# A nanobody against the helical face of an Hpt protein

Target, an Hpt protein from Halorhodospira: MSDRPVIDLEELLDNIGRDEQLADMLLERIQQDLPVRLATLRDALDRGDPEAAHQVSHPIKGALASVRAVEARECARNLDDAARTGDLATARACLPGLEQAAERLEAAIKARRARTS

Starting binder, a nanobody of 124 residues: QVQLVESGGGMVQPGGSLRLSCAASGFTFSNYIMAWVRRAPGKGPEWVSTIFGRGGSTYYADSVKGRFTISRDNAKNTLYLQMNSLKPEDTALYYCAREGPNPGWDPKPKFPYWGQGTQVTVSS

The predicted pose of the binder on its target:
């Protein structure tokens, strides 16, 4: 119960017919795209543009949900909610947590690729 | 305009090899996931292989795994498919395909842009 993985792999696999190659392709897309999108998100928040931040964070939230990245999804949801309502201070406060969760996600993806290659 | 032009097809005997090329233009090649799709006579499209834009992770259909190698040269805007140990069932029109401009986060990549294809015929 209490040991929650960075990625809920069982739920991810169940959602896509347990196709492991498809799961690996989704995780690869996240691994390659997320750092770029986080940099764009940081830039929007630095400029004080919550609408631009929302345009970036909303797809990020969806992507993290798709791969069942439990912690990162929650962080992205909180940031996206703040950006959507123009609450720049809260959105900025959420960013470090999202970045940290993304680092743990990347590490988990790399560890999986090393075990399944 | 997205343009994909395949070449390198031909007739080979079973066990032979061919290398397909796809010249891409009209978009930033390195930003897009690319694929090869084939259409055998009387059949619908069959996905063959996919390659990611940066870092180049590759994925293959079970029917070609171990025999085909997808690669890309981002500096030359060119996608390749090395086909070894060809079998009669590999006979098909082979298409270069590009992922859509806003792929979203769907479980499967979609490939709405195709070239006109290059014919591969494996026959004795």
């Amino acid at each position: 119960m209490s040991d929650r993985p960075v990625i809920d792999l069982e739920e991810l696999l169940d959602n896509i017919g347990r196709d492991e190659q498809l799961a690996d392709m989704l995780l690869e897309r996240i691994q390659q795209d997320l750092p770029v999108r986080l940099a764009t998100l940081r830039d929007a928040l630095d400029r004080g543009d919550p609408e631009a931040a929302h345009q970036v964070s909303h797809p990020i939230k969806g992507a993290l949900a798709s791969v069942r990245a439990v912690e990162a999804r929650e962080c992205a949801r909180n940031l996206d909610d703040a950006a959507r309502t123009g609450d720049l201070a809260t959105a900025r406060a959420c960013l470090p947590g999202l970045e940290q969760a993304a680092e743990r996600l990347e590490a988990a993806i790399k560890a999986r690729r090393a075990r399944t290659s | 305009q997205v343009q994909l032009v395949e070449s390198g097809g031909g007739m080979v005997q079973p066990g032979g090899s061919l290398r397909l090329s796809c010249a891409a233009s009209g978009f930033t090649f390195s930003n897009y996931i690319m694929a090869w799709v084939r259409r055998a006579p009387g059949k619908g499209p069959e996905w063959v292989s996919t390659i990611f834009g940066r870092g180049g992770s590759t994925y293959y259909a079970d029917s070609v795994k171990g025999r085909f190698t997808i690669s890309r040269d981002n500096a030359k805007n060119t996608l390749y498919l090395q086909m070894n140990s060809l079998k009669p069932e590999d006979t098909a029109l082979y298409y270069c395909a590009r992922e859509g401009p806003n792929p979203g986060w769907d479980p499967k990549p979609k490939f709405p842009y195709w070239g006109q294809g290059t014919q591969v015929t494996v026959s004795s």

The site lies on the target's helices, where nonpolar residues such as Met25, Leu26, Ile30 and Ala63 sit among the charged Glu28, Arg29, Asp33 and Arg37. The binder meets it mainly through its CDR2 and CDR3 loops. Numbering runs sequentially along each chain and follows no antibody scheme.

Every structure and verdict here comes from prediction rather than measurement. Each variant is made from, and compared with, the best design so far, called the reference.

## CDR2 and CDR3 around target Met25

Is the combination of Arg54→Tyr, Gly56→Ile and Tyr59→Asn in the binder's CDR2 an upgrade over the starting design?

No, it is a predicted downgrade. In the reference, Tyr59 lies against target Gln21 and Met25 and hydrogen-bonds to target Arg113. Binder Arg54 grazes target Gln32, while Gly56 has no lasting partner. The variant cannot be placed reliably on the target, so its contacts are unknown. Losing the tyrosine ring may cost packing, but any of the mutations could be responsible.

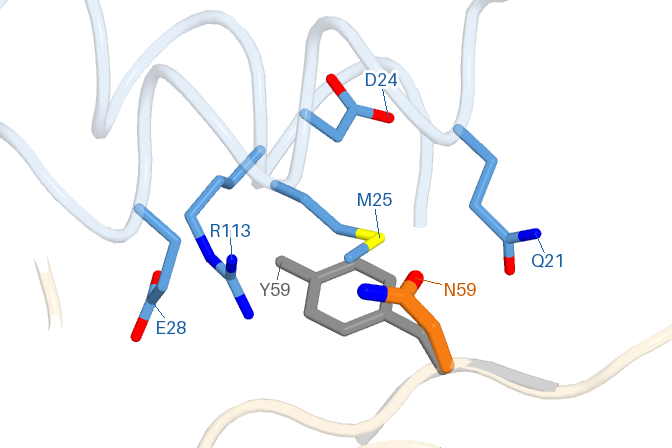
Tyr59→Asn, with the variant laid onto the reference pose, showing the old side chain in gray, the new in orange, and target Gln21, Asp24, Met25, Glu28 and Arg113 in blue. These views use one predicted model apiece and draw its polar contacts as dashes; the discussion ignores those that don't recur across predictions.

With Pro109→Phe in CDR3, is binding to the target tightened or loosened?

Tightened a great deal, according to the prediction. Proline only skims target Met25 and Arg29, whereas phenylalanine settles against both and also reaches target Leu22 and Leu26. The larger ring probably covers nonpolar helix surface that this loop otherwise leaves open. This variant becomes the reference.

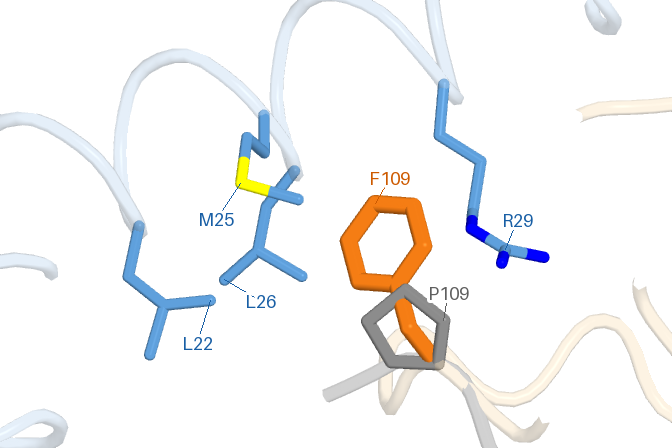
Pro109→Phe beside target Leu22, Met25, Leu26 and Arg29.

Do Glu99→Ser, Pro107→Lys and Lys108→Asp, all in CDR3, leave binding better or worse than in the reference?

Far worse, in the model. Binder Glu99 forms a salt bridge with target Arg29 in the reference, Pro107 rests on target Ser66, and Lys108 brushes the same arginine. No dependable pose emerges for the variant. Serine cannot supply the bridge's negative charge, and removing proline may loosen the loop, though these effects cannot be separated here.

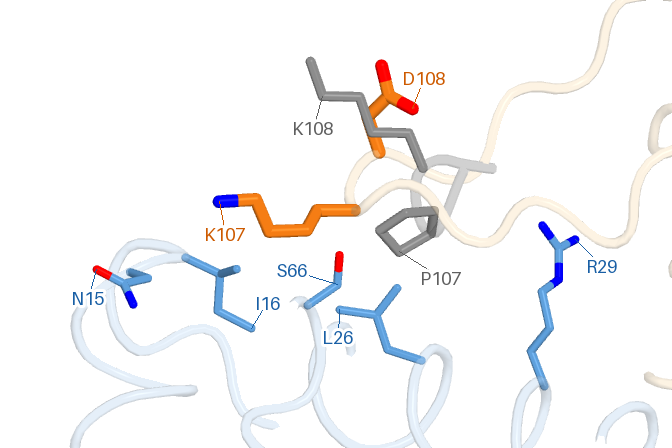
Pro107→Lys and Lys108→Asp with target Asn15, Ile16, Leu26, Arg29 and Ser66.

True or false: Asp106→Glu, Pro107→Ser and Phe109→Tyr in CDR3 would boost the binder's affinity?

False; predicted affinity drops sharply. In the reference, Asp106 lightly touches target Arg29, Pro107 meets target Ser66, and Phe109 covers target Leu22, Met25, Leu26 and Arg29. A tyrosine hydroxyl may be awkward on that largely oily patch, and serine lacks proline's stiffness. With several mutations and no trustworthy model of the complex, these remain guesses.

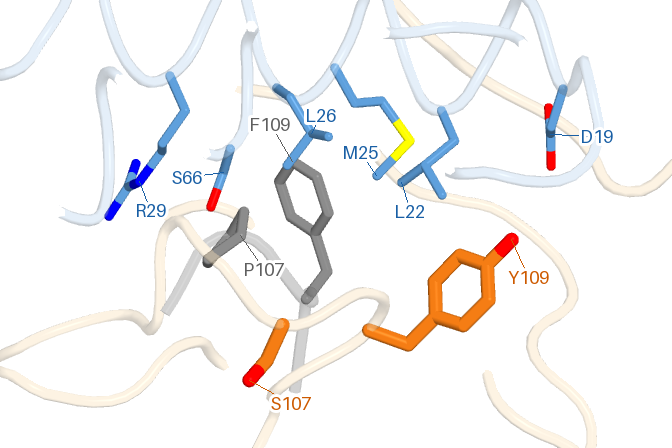
Phe109→Tyr and Pro107→Ser near target Leu22, Met25, Leu26, Arg29 and Ser66.

Is the CDR2 set Phe52→Lys, Arg54→Tyr and Tyr59→Ser an upgrade over the reference?

No, it is computed to be a large downgrade. Binder Phe52 lies across target Met25, Glu28 and Arg29, and Tyr59 across target Gln21, Asp24 and Met25. Binder Arg54 makes only glancing contact with target Glu28 and Gln32. The variant's placement is uncertain, but replacing both rings around the methionine with polar side chains plausibly strips away much of CDR2's packing.

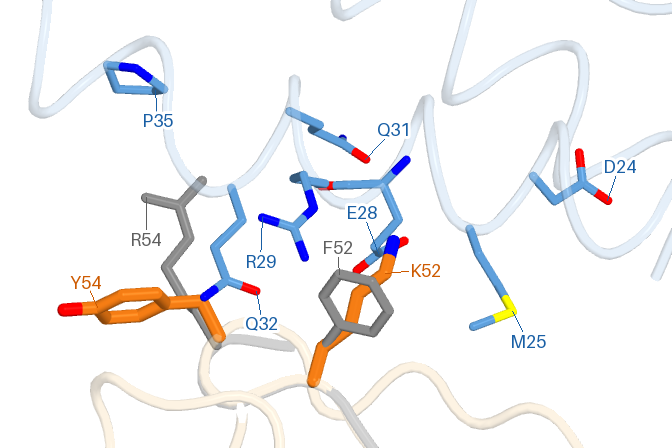
Phe52→Lys and Arg54→Tyr, with the variant laid onto the reference pose, near target Met25, Glu28, Arg29 and Gln32.

## The loops along target Arg29 to Arg37

With Gly53→Pro in CDR2, is binding tightened or loosened?

Tightened, by the look of the model. Glycine has no consistent contact, and proline only just reaches target Gln32, which explains little. Elsewhere, backbone hydrogen bonds appear from binder Ser57 to target Glu28 and from binder Pro103 to target Arg37, while Phe109 leaves target Leu22 and Leu26. Proline restricts the backbone, so it may help by changing how the loops sit. The mutation is carried forward.

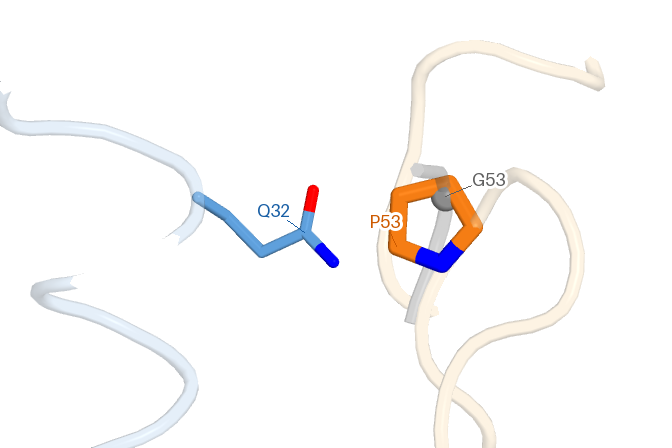
Gly53→Pro beside target Gln32.

Does Trp105→Phe in CDR3 leave binding better or worse than in the new reference?

Worse, as predicted. Tryptophan lies among target Arg29, Ile30, Asp33, Leu34, Arg37, Pro59, Ile60 and Ala63, and hydrogen-bonds to the aspartate. Phenylalanine has no ring NH for that bond and keeps only target Arg29, Ile30, Asp33 and Ala63.

Binder Asn102 and Pro103 also lose their backbone bonds to target Arg37, and Pro107 leaves target Ser66, although Phe109 regains target Leu22 and Leu26. With these neighbors in the loop, the smaller ring seems to sit less fully between the helices. The reference keeps Trp105.

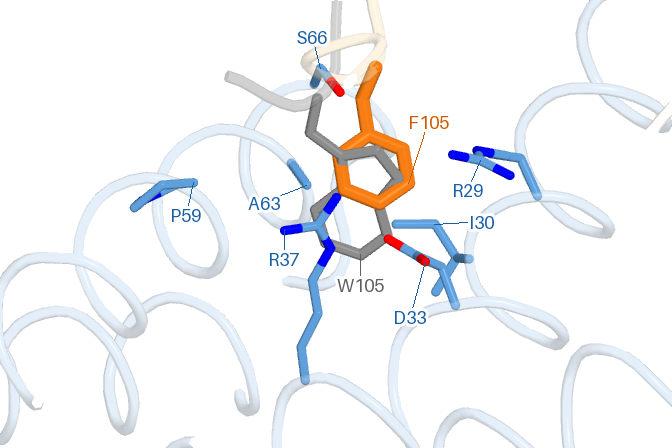
Trp105→Phe, with the old binder laid onto the new pose, among target Arg29, Ile30, Asp33, Arg37, Pro59 and Ala63.

True or false: Glu99→Asp in CDR3 would raise affinity for the target?

False; modelled affinity goes down. The salt bridge to target Arg29 survives, and binder Ile33 gains contact with that arginine. However, backbone hydrogen bonds disappear from binder Asn102 and Pro103 to target Arg37, and from binder Asp106 to target Arg29. Aspartate is one methylene shorter, so keeping the bridge may pull the rest of the loop out of position.

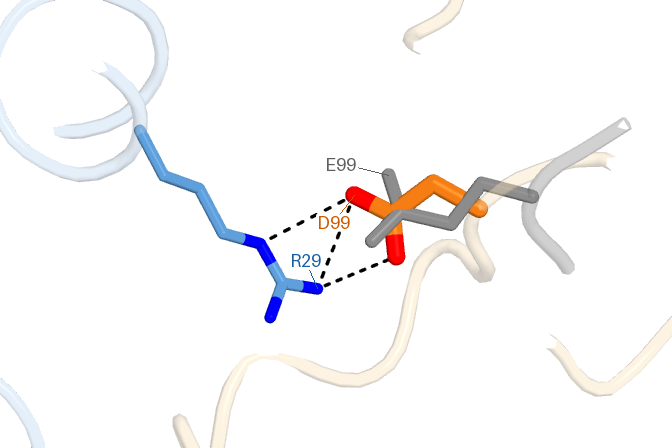
Glu99→Asp beside target Arg29.

Is the CDR3 combination Trp105→Phe, Pro107→Leu and Phe109→Pro an upgrade for binding?

Yes, it is a predicted upgrade, and it becomes the reference. Binder Phe105 lacks tryptophan's hydrogen bond but this time reaches target Ile30, Asp33, Leu34, Arg37, Pro59, Ile60 and Ala63. At binder position 107, proline's contact with target Ser66 and backbone bond to target Arg29 give way to leucine packing against target Leu26, Arg29, Ile30 and Ala63. The restored Pro109 keeps target Met25 but not Arg29, and binder Thr50 loses that methionine.

Since Trp105→Phe alone is unfavorable, its effect may depend on its neighbors. Leucine plausibly fills nonpolar space beside the smaller ring, but no variant isolates its contribution.

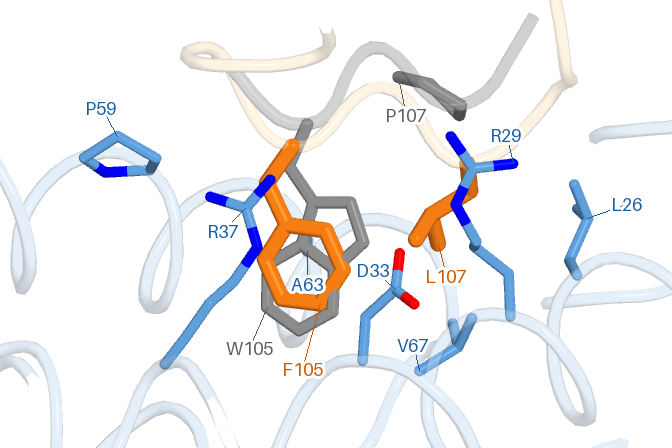
Trp105→Phe and Pro107→Leu with target Leu26, Arg29, Asp33, Arg37, Pro59, Ala63 and Val67.

With Pro103→Gly in CDR3, is the hold on the target tightened or loosened?

Greatly loosened, the prediction says. Proline's backbone hydrogen bond to target Arg37 is replaced by faint contacts with target Arg29, Asp33 and Arg37. Binder Phe105 loses target Leu34, Leu107 trades target Ile30 for Ser66, and Pro109 trades target Met25 for Arg29. Glycine has the same backbone carbonyl, so the likely loss is the rigidity that aims it and positions the nearby side chains.

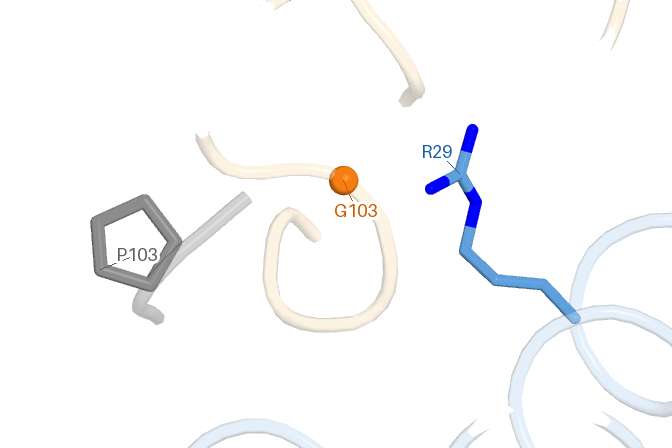
Pro103→Gly, with the old binder laid onto the new pose, near target Arg29.

Do Phe52→Trp in CDR2 and Asn102→Asp and Phe105→Arg in CDR3 leave binding better or worse?

Much worse, by prediction. In the reference, Phe52 spans target Met25, Glu28, Arg29 and Gln32, Asn102 makes a backbone bond to target Arg37, and Phe105 occupies the pocket around target Ile30 and Ile60. The variant has no convincing bound arrangement. A charge in that pocket is a reasonable suspect, though the other mutations may also hurt.

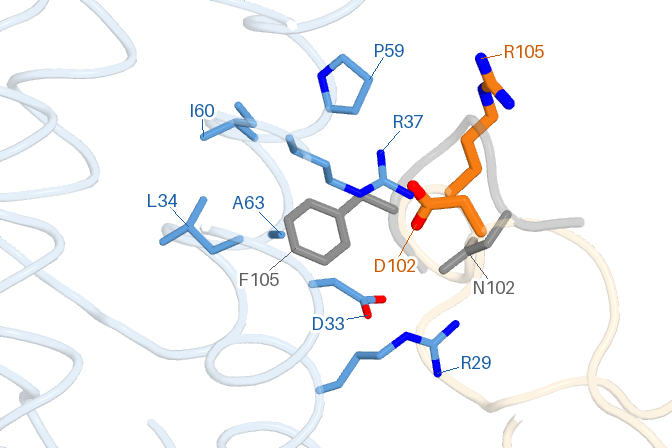
Phe105→Arg and Asn102→Asp, with the variant laid onto the reference pose, near target Asp33, Leu34, Arg37, Pro59, Ile60 and Ala63.

True or false: Phe105→Arg on its own would boost affinity?

False; expected affinity falls steeply. Arginine gives up phenylalanine's pocket contacts, instead touching target Gly62 and making a backbone hydrogen bond to target Ser66. The backbone bonds from binder Asn102, Pro103 and Asp106 are lost too. Even with target Asp33 nearby, burying a positive charge among nonpolar residues and beside target Arg37 appears too costly.

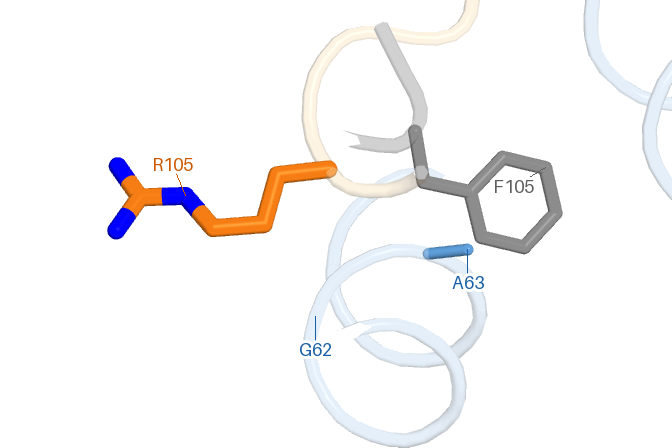
Phe105→Arg, with the old binder laid onto the new pose, beside target Gly62 and Ala63.

## The CDR2 face and the neighboring pocket

Is Tyr59→Ser alone, in CDR2, an upgrade over the reference?

No, the model makes it a severe downgrade. Tyrosine lies along target Gln21, Asp24 and Met25 and hydrogen-bonds to target Glu28. With serine, the binder cannot be positioned with confidence. Serine keeps a hydroxyl but presumably lacks the reach and surface for either job. This also fits the poor showing of the earlier variant carrying Asn59.

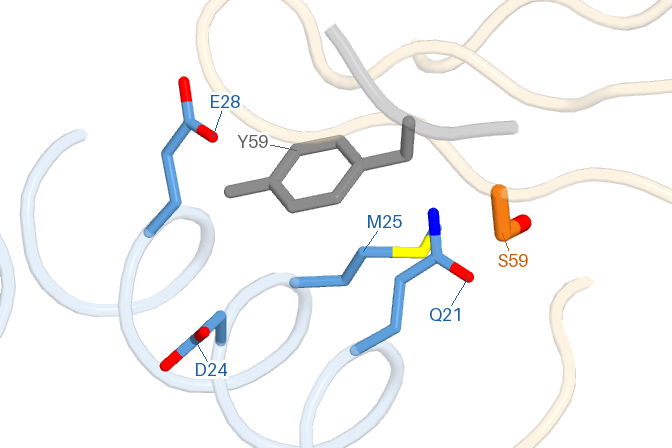
Tyr59→Ser with target Gln21, Asp24, Met25 and Glu28.

With Arg54→Gly in CDR2, is binding tightened or loosened?

Loosened considerably, as computed. In this reference, arginine hydrogen-bonds to target Gln32. Glycine finds no stable partner, and binder Pro109 also slips off target Met25. These changes seem small for so large a drop, so added flexibility in CDR2 may contribute.

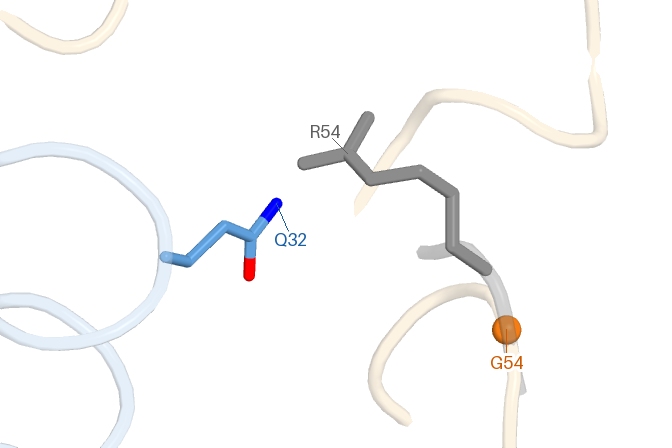
Arg54→Gly beside target Gln32.

Do Phe52→Tyr in CDR2 and Phe105→Leu and Leu107→Val in CDR3 leave binding better or worse than in the reference?

Far worse, in the prediction. Binder Tyr52 keeps phenylalanine's contacts and adds a hydrogen bond to the backbone of target Met25, a residue that binder Thr50 gains and Pro109 loses. In CDR3, Leu105 reaches only target Arg29 and Ala63, and Val107 only target Leu26 and Ser66. Both remain nonpolar but probably underfill the space between the helices. The effect of Tyr52 alone is unknown.

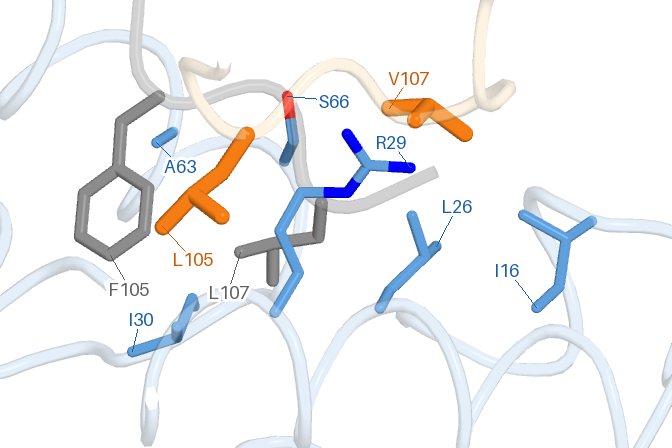
Phe105→Leu and Leu107→Val, with the old binder laid onto the new pose, near target Leu26, Arg29, Ile30, Ala63 and Ser66.

## The whole interface

The best design overall differs from the start by Gly53→Pro, Trp105→Phe and Pro107→Leu, and is predicted to bind far better.

Its sequence: QVQLVESGGGMVQPGGSLRLSCAASGFTFSNYIMAWVRRAPGKGPEWVSTIFPRGGSTYYADSVKGRFTISRDNAKNTLYLQMNSLKPEDTALYYCAREGPNPGFDLKPKFPYWGQGTQVTVSS

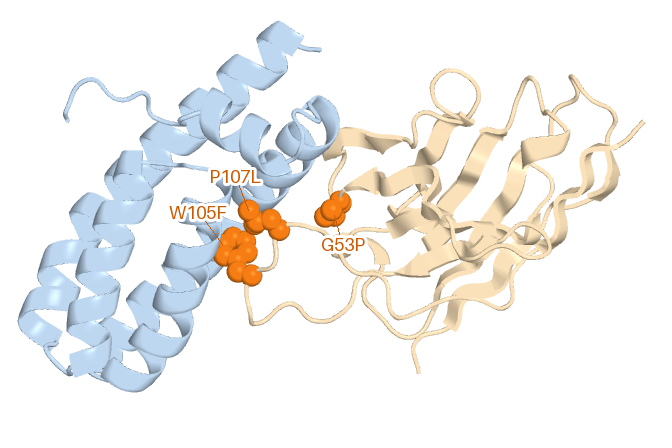
The final complex, with the target in pale blue, the binder in pale orange, and side chains that differ from the start as orange spheres.

The predictions favor a binder whose CDR3 fills the nonpolar space around target Leu26, Ile30, Leu34, Ile60 and Ala63. That calls for an aromatic ring at binder position 105: tryptophan does better alongside Pro107 and Phe109, while phenylalanine with Leu107 and Pro109 does best. A large ring at 109 helps the starting loop but is dispensable in that combination.

Around this core, the models favor glutamate at binder position 99 for target Arg29, and a loop shape that offers backbone hydrogen bonds to target Arg29 and Arg37. Prolines at binder positions 53 and 103 both outperform glycine, probably by steadying the loops. In CDR2, the preferred pattern is aromatic Phe52 and Tyr59 around target Met25, with Arg54 reaching target Gln32.

The predictions argue against arginine at binder position 105, shrinking 105 and 107 together, a small polar residue at 59, a shorter acid at 99, and glycine at 54 or 103. They also favor judging neighboring mutations together, since one that hurts alone can belong to a better combination.